# Nanobody mutations against ribonuclease P protein component 4

The target is ribonuclease P protein component 4 from a Candidatus Methanomethylophilaceae archaeon.

Target sequence: MSKRSSYKRKAEKVSKIAEERIGILTELAVVALRSGKKDRAARYVDISLRICRKTKVKMPKDFPFCKECLMPLIPGYNERVRVCREKVICTCDNCGNIKRIPYIREKRT

Starting nanobody, numbered sequentially along the chain: QVQLVESGGGLVQPGGSLRLSCAASGFTDNDYLVNWYRQVPGQGLEWVTSIYSSGFANYADSVKGRFTVSRDNPKSTVSLQMNSLKPEDTGVYYCMARKSYDFGDKHWGQGTQVTVSS

Structure prediction before any mutation:
């Protein structure tokens, strides 16, 4: 068995552990946000991002968060969503960050 | 070509139940957030519920305890069980799928009408 094969198995184990930890942390971030504990929510996202940098694992694509303030984004709760003409306007309620996004299907205001 | 299709809307009496379905196609994996919104004509969209690929779910306070969202990842479907329906639950219900870190791209269905009236 080559040393390269052993390194690959070890790297896969580290990535799996990191993915599991990030999954737990991102869920905790949402729970903390919904409980009004914004500093704790941002801390959980920050820890998740530190794990991603250390292990080269990426943040889950099903976990939207504000890159400016690290708040998990829950549309209609802490993300204002407005439809104006053929754009979706999203605003983070925590820090005021705004994005204007064309969407695949037109939505009326 | 991501496509979302809602179904299961209809007319029910107050206190009744409906089950909505959102069928997703064109995704290569299950790593996307599914949201439900509702809209009364002339008003903005109201967030109803979100469900993660893990099955973890959040609910708006106005529907908590009455609505249950569930997800079948192998079938790429999300279901919204709506119980104890009230006239204020009336509207067009949309599912939206979101696969991004920031505000990201959003994929919307066409909507399904829910009417709660006596």
């Amino acid at each position: 068995m080559s040393k390269r094969s052993s390194y690959k198995r070890k790297a896969e184990k580290v990535s799996k552990i990191a993915e599991e930890r990030i999954g737990i942390l991102t869920e905790l971030a949402v729970v903390a946000l919904r409980s009004g504990k914004k500093d704790r929510a941002a801390r959980y996202v920050d820890i998740s991002l530190r794990i991603c940098r250390k292990t080269k694992v990426k943040m889950p694509k099903d976990f939207p968060f504000c890159k400016e303030c690290l708040m998990p984004l829950i549309p209609g709760y802490n993300e204002r969503v407005r439809v104006c003409r053929e754009k979706v306007i999203c605003t983070c309620d925590n820090c005021g960050n705004i994005k204007r996004i064309p969407y695949i299907r037109e939505k009326r205001t | 070509q991501v496509q979302l299709v809602e179904s299961g809307g209809g007319l029910v009496q107050p206190g009744g139940s409906l089950r909505l379905s959102c069928a997703a196609s064109g995704f290569t994996d299950n790593d996307y957030l599914v949201n439900w919104y509702r809209q009364v004509p002339g008003q903005g969209l109201e967030w109803v519920t979100s469900i993660y690929s893990s099955g973890f779910a959040n609910y708006a306070d106005s529907v908590k305890g009455r609505f249950t969202v569930s997800r079948d990842n192998p079938k790429s479907t999300v279901s919204l069980q709506m119980n104890s329906l009230k006239p204020e639950d009336t509207g067009v219900y949309y599912c939206m799928a979101r696969k991004s870190y920031d505000f990201g791209d959003k994929h919307w269905g066409q909507g399904t009408q829910v009417t709660v009236s006596s």

All structures here are computed, and the effect of each mutation is inferred from those predictions rather than measured.

## S to F at position 100, D to L at position 105

This double mutant in CDR3 ranks worse than the starting design, our baseline. F100 keeps the backbone hydrogen bond that S100 makes with target K61, and L105 touches target I104, where D105 had no stable partner. Nearby, binder Y101 loses its hydrogen bond to the backbone of target M59. Neither mutation can be singled out as the cause.

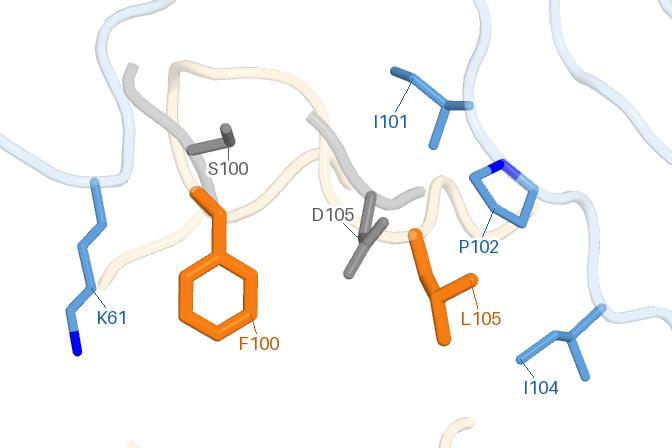
S to F at 100 and D to L at 105 with target K61, I101, P102 and I104, showing old side chains in gray, new ones in orange and target residues in blue. Here and below, any dashes link polar atoms that lie close in one sampled model; the text goes by what most predictions agree on, which may be fewer bonds.

## Y to S at position 101

Serine at this CDR3 position leaves the ranking about the same, and the baseline stays. Y101 rests against target M59, K61 and F65 and hydrogen-bonds to the backbones of M59 and F65, while S101 makes no lasting contact. Evidently a well-connected residue can be dispensable in the model.

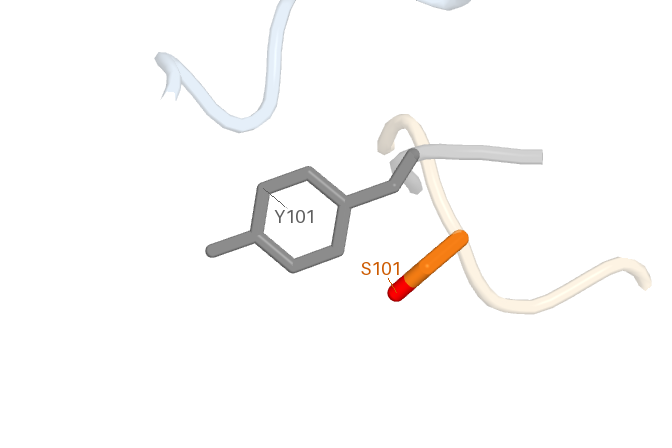
Y to S at 101, with the old binder laid onto the new pose and no target residue close enough to draw.

## F to E at position 56

Glutamate here is predicted to destabilize the complex severely. F56, in CDR2, lies against E27, V30 and V31 on a target helix, and the mutant cannot be placed with confidence. A carboxylate is probably a poor partner for nonpolar valines and a negatively charged E27.

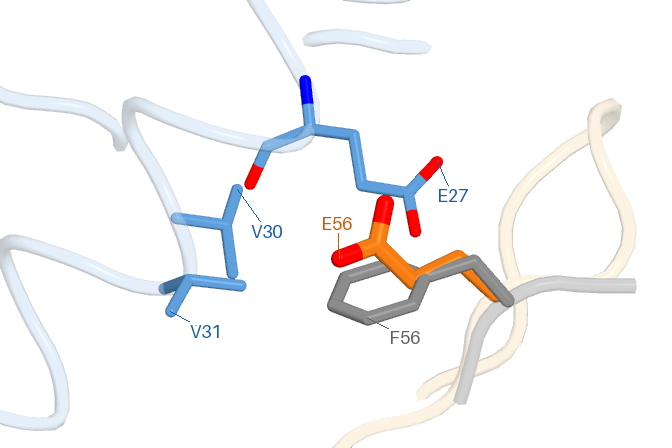
F to E at 56, laid onto the baseline pose beside target E27, V30 and V31.

## S to R at position 100

The arginine mutant ranks far worse. S100 pairs backbone to backbone with target K61, but with R100 the model finds no reliable pose. Together with the earlier phenylalanine mutant, this hints that the position prefers a small side chain, though the backbone contact alone does not explain why.

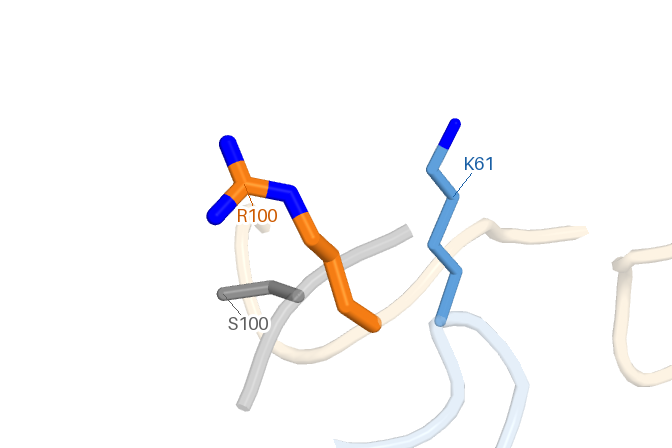
S to R at 100, with target K61.

## Y to F at position 52

Removing one hydroxyl from CDR2 brings a large predicted loss. Y52 sits against target D62 and F63, whereas the mutant has no dependable placement. Phenylalanine keeps the ring, and no hydrogen bond to the target is seen for the hydroxyl, so the contacts leave this result unexplained.

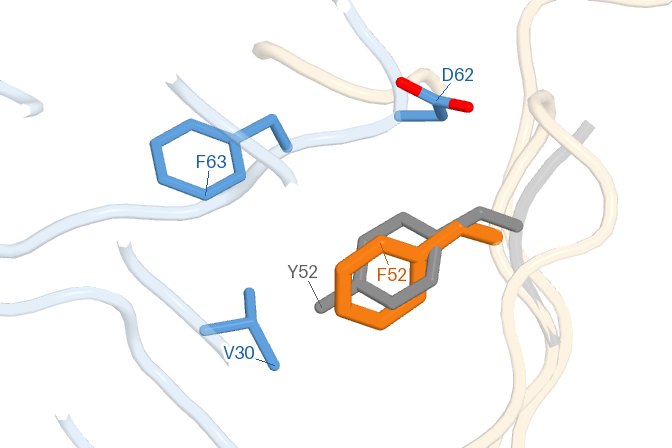
Y to F at 52, laid onto the baseline pose near target V30, D62 and F63.

## F to W at position 56, F to D at position 103

Together, these mutations rank far below the baseline, and the pose becomes uncertain. Tryptophan puts a larger ring where F56 meets the target helix. Aspartate replaces the CDR3 ring that nestles among target L73, E79, C90, T91 and K99, potentially setting one acid against another. Either change could be responsible.

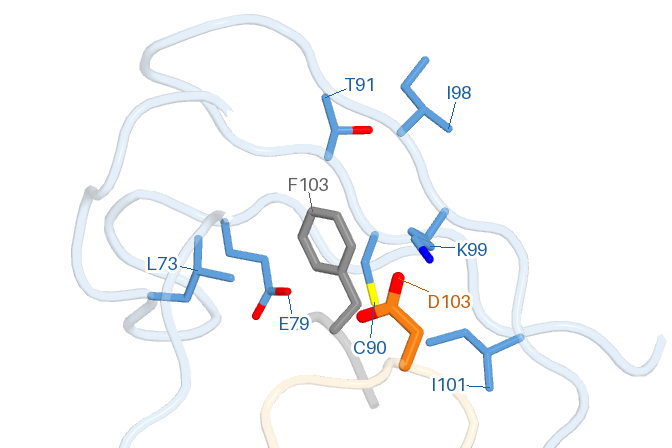
F to D at 103, laid onto the baseline pose among target residues including L73, E79, C90, T91 and K99.

## F to Y at position 56

Tyrosine is predicted to destabilize the complex sharply, leaving no trustworthy pose. It differs from F56 by only a hydroxyl, which adds length and polarity. The patch formed by target E27, V30 and V31 seems to need a close, nonpolar fit that aromatic character alone does not provide.

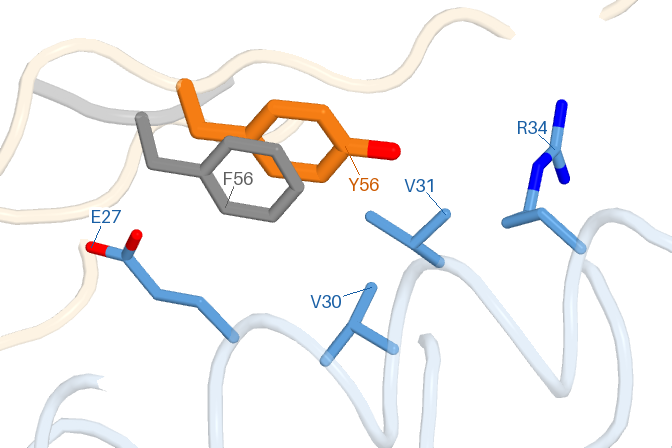
F to Y at 56, with target E27, V30, V31 and R34.

## D to Y at position 31

This CDR1 mutant ranks far worse and has no convincing pose. D31 touches target K61 and hydrogen-bonds to the backbones of K61 and D62. Although it sits near the like charge of D62, its compact carboxylate probably suits this loop in a way that a bulky ring cannot.

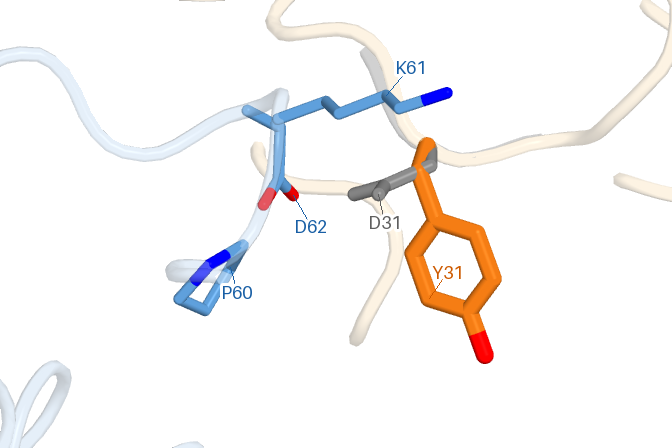
D to Y at 31, with target P60, K61 and D62.

## L to P at position 33, F to Y at position 103

The pair produces a large predicted loss, with the binder's placement left in doubt. L33, in CDR1, leans on target D62 and P64, and proline would shorten that side chain and constrain the backbone. Y103 adds a hydroxyl to the ring beside target L73 and C90. Their separate effects are unknown.

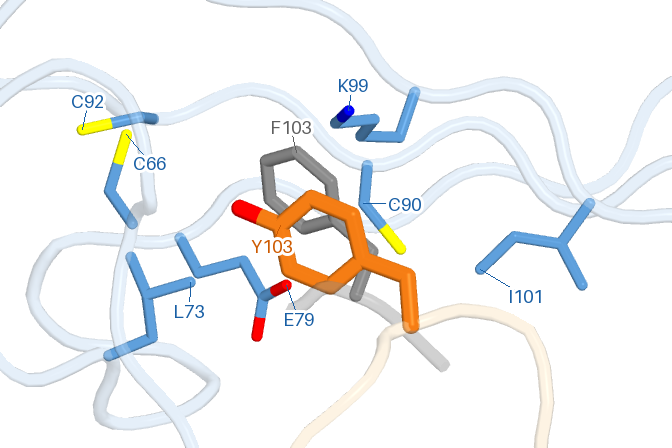
F to Y at 103, with target residues including L73, E79, C90, C92 and K99.

## D to E at position 102

Lengthening this CDR3 acid is essentially neutral for the ranking, so it is not carried forward. E102 keeps the contact that D102 has with target K67 and adds a hydrogen bond to its backbone, while binder R98 picks up target P75. Either acid appears to suit this spot beside a lysine.

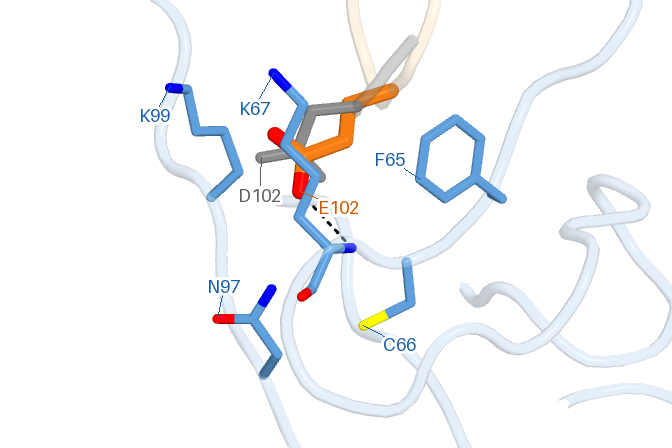
D to E at 102, with target F65, C66, K67, N97 and K99.

## S to N at position 53, S to T at position 100

These modest enlargements rank far worse, and the model cannot settle on a pose. S53, in CDR2, hydrogen-bonds to target D62 through both backbone and side chain, and S100 pairs with neighboring target K61. Longer asparagine or branched threonine could upset that geometry, but this mutant cannot tell us which.

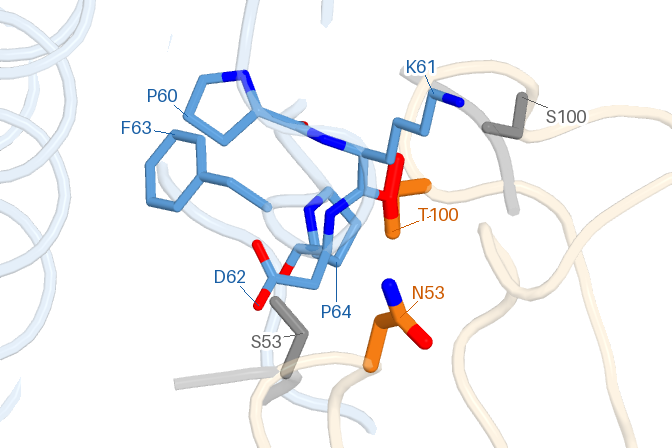
S to N at 53 and S to T at 100, with the target loop from P60 to P64.

## F to G at position 56

Glycine gives a steep predicted loss and an unreliable pose. It removes the ring covering target E27, V30 and V31 and makes CDR2 more flexible. Since charged, hydroxyl-bearing and absent side chains all fare badly, phenylalanine's particular shape and nonpolar surface likely matter.

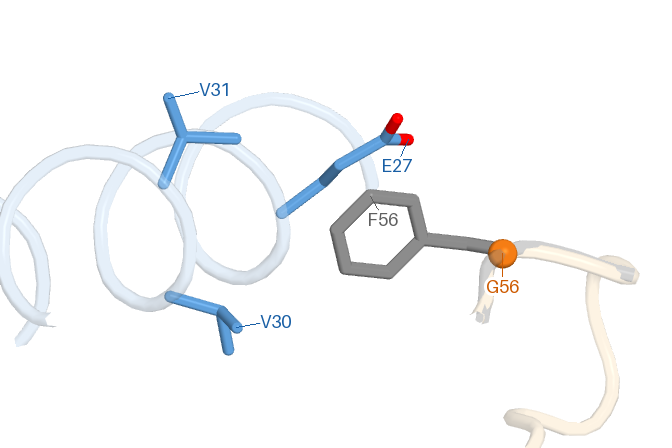
F to G at 56, laid onto the baseline pose beside target E27, V30 and V31.

## Y to D at position 59

Aspartate at this CDR2 position ranks better and becomes the new baseline. Like Y59, D59 hydrogen-bonds to target R34 through its backbone, and no new salt bridge appears. The contacts do not account for the gain. Binder Y101 again loses its bond to target M59, so that loss need not harm a design.

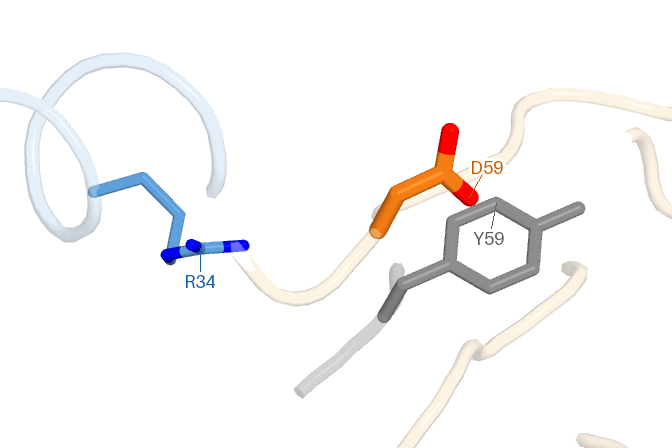
Y to D at 59, with target R34.

## D to N at position 59, R to I at position 98

This combination is predicted to stabilize the complex further, and both mutations enter the baseline. N59 retains the backbone bond to target R34. In CDR3, I98 gives up the salt bridge from R98 to target E79 but still touches target P64 and P75. Binder D102 gains contact with target K67, and binder K106 with target V81.

Isoleucine plausibly suits the nonpolar proline rings, though the gain belongs to the pair. It also suggests that position 59 does not need a negative charge.

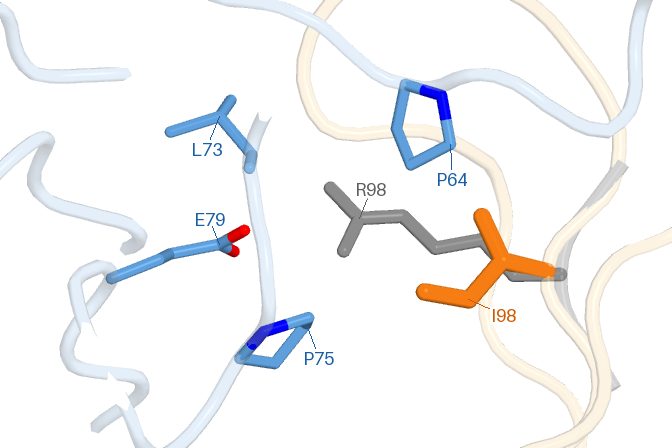
R to I at 98, with target P64, L73, P75 and E79.

## D to N at position 31, D to R at position 102

Replacing both acids ranks far worse than the new baseline. N31 loses the hydrogen bonds that D31 makes to the backbones of target K61 and D62. D102 touches target K67 and forms a salt bridge with target K99, whereas R102 brings a positive charge close to K67.

The pose shifts: binder Y52, M96 and I98 lose contacts while N58 and Y101 gain others. Lost hydrogen bonds and charge repulsion could both contribute.

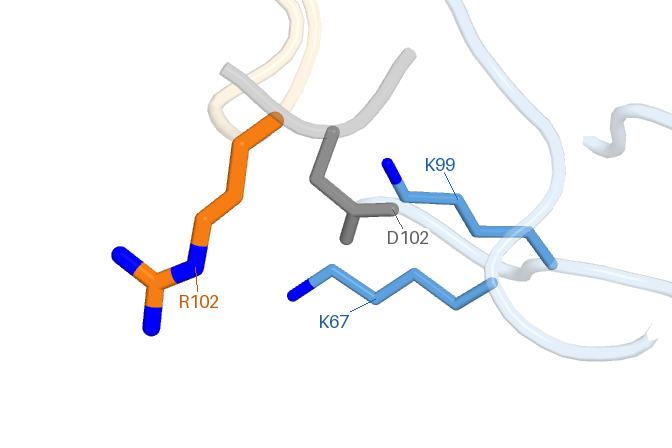
D to R at 102 near target K67 and K99, with the old binder laid onto the new pose.

## N to G at position 58, D to P at position 102

The result is a large predicted loss, with no credible pose. N58, in CDR2, touches and hydrogen-bonds to target R34 with a side chain that glycine lacks. Proline removes the acid beside target K67 and K99 and restricts the CDR3 backbone. Either could be costly.

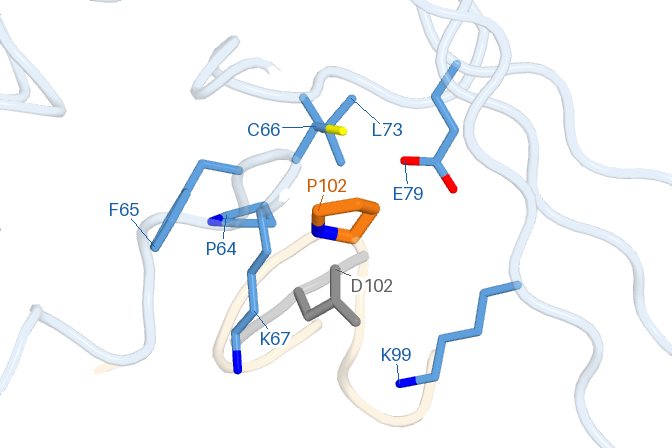
D to P at 102, laid onto the baseline pose near target residues including F65, K67 and K99.

## The final design and what the target favors

The best design differs from the start by Y to N at position 59 and R to I at position 98. It ranks far better, and its predicted interface is confident.

Final sequence: QVQLVESGGGLVQPGGSLRLSCAASGFTDNDYLVNWYRQVPGQGLEWVTSIYSSGFANNADSVKGRFTVSRDNPKSTVSLQMNSLKPEDTGVYYCMAIKSYDFGDKHWGQGTQVTVSS

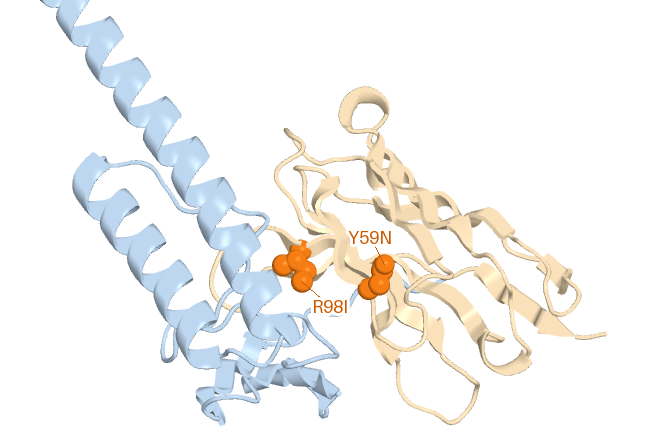
The final complex, with the target in pale blue, the binder in pale orange and the changed side chains as orange spheres.

The predictions favor keeping F56 against the valines of the target helix and Y52 against target V30, D62 and F63. Along the target's K61 and D62, they favor the compact hydrogen-bonding residues D31, S53 and S100. They accept either acid at position 102, beside target K67 and K99. L33, N58 and F103 also look worth keeping, although each was changed only alongside another mutation.

The framework contributes too in the model: binder Y37 and W47 meet the target loop around P75, and binder D61 forms a salt bridge with target R34.

There is more freedom at position 101, and at position 59, where D or N preserves the backbone bond to target R34. Nonpolar I98 fits against target P64 and P75 in the best design, with binder K106 supplying a salt bridge to target E79.

The predictions argue against enlarging S100 and, more tentatively, against arginine or proline at position 102. Even conservative swaps deserve caution, since removing a hydroxyl at position 52 or adding one at position 56 is enough for a large predicted loss.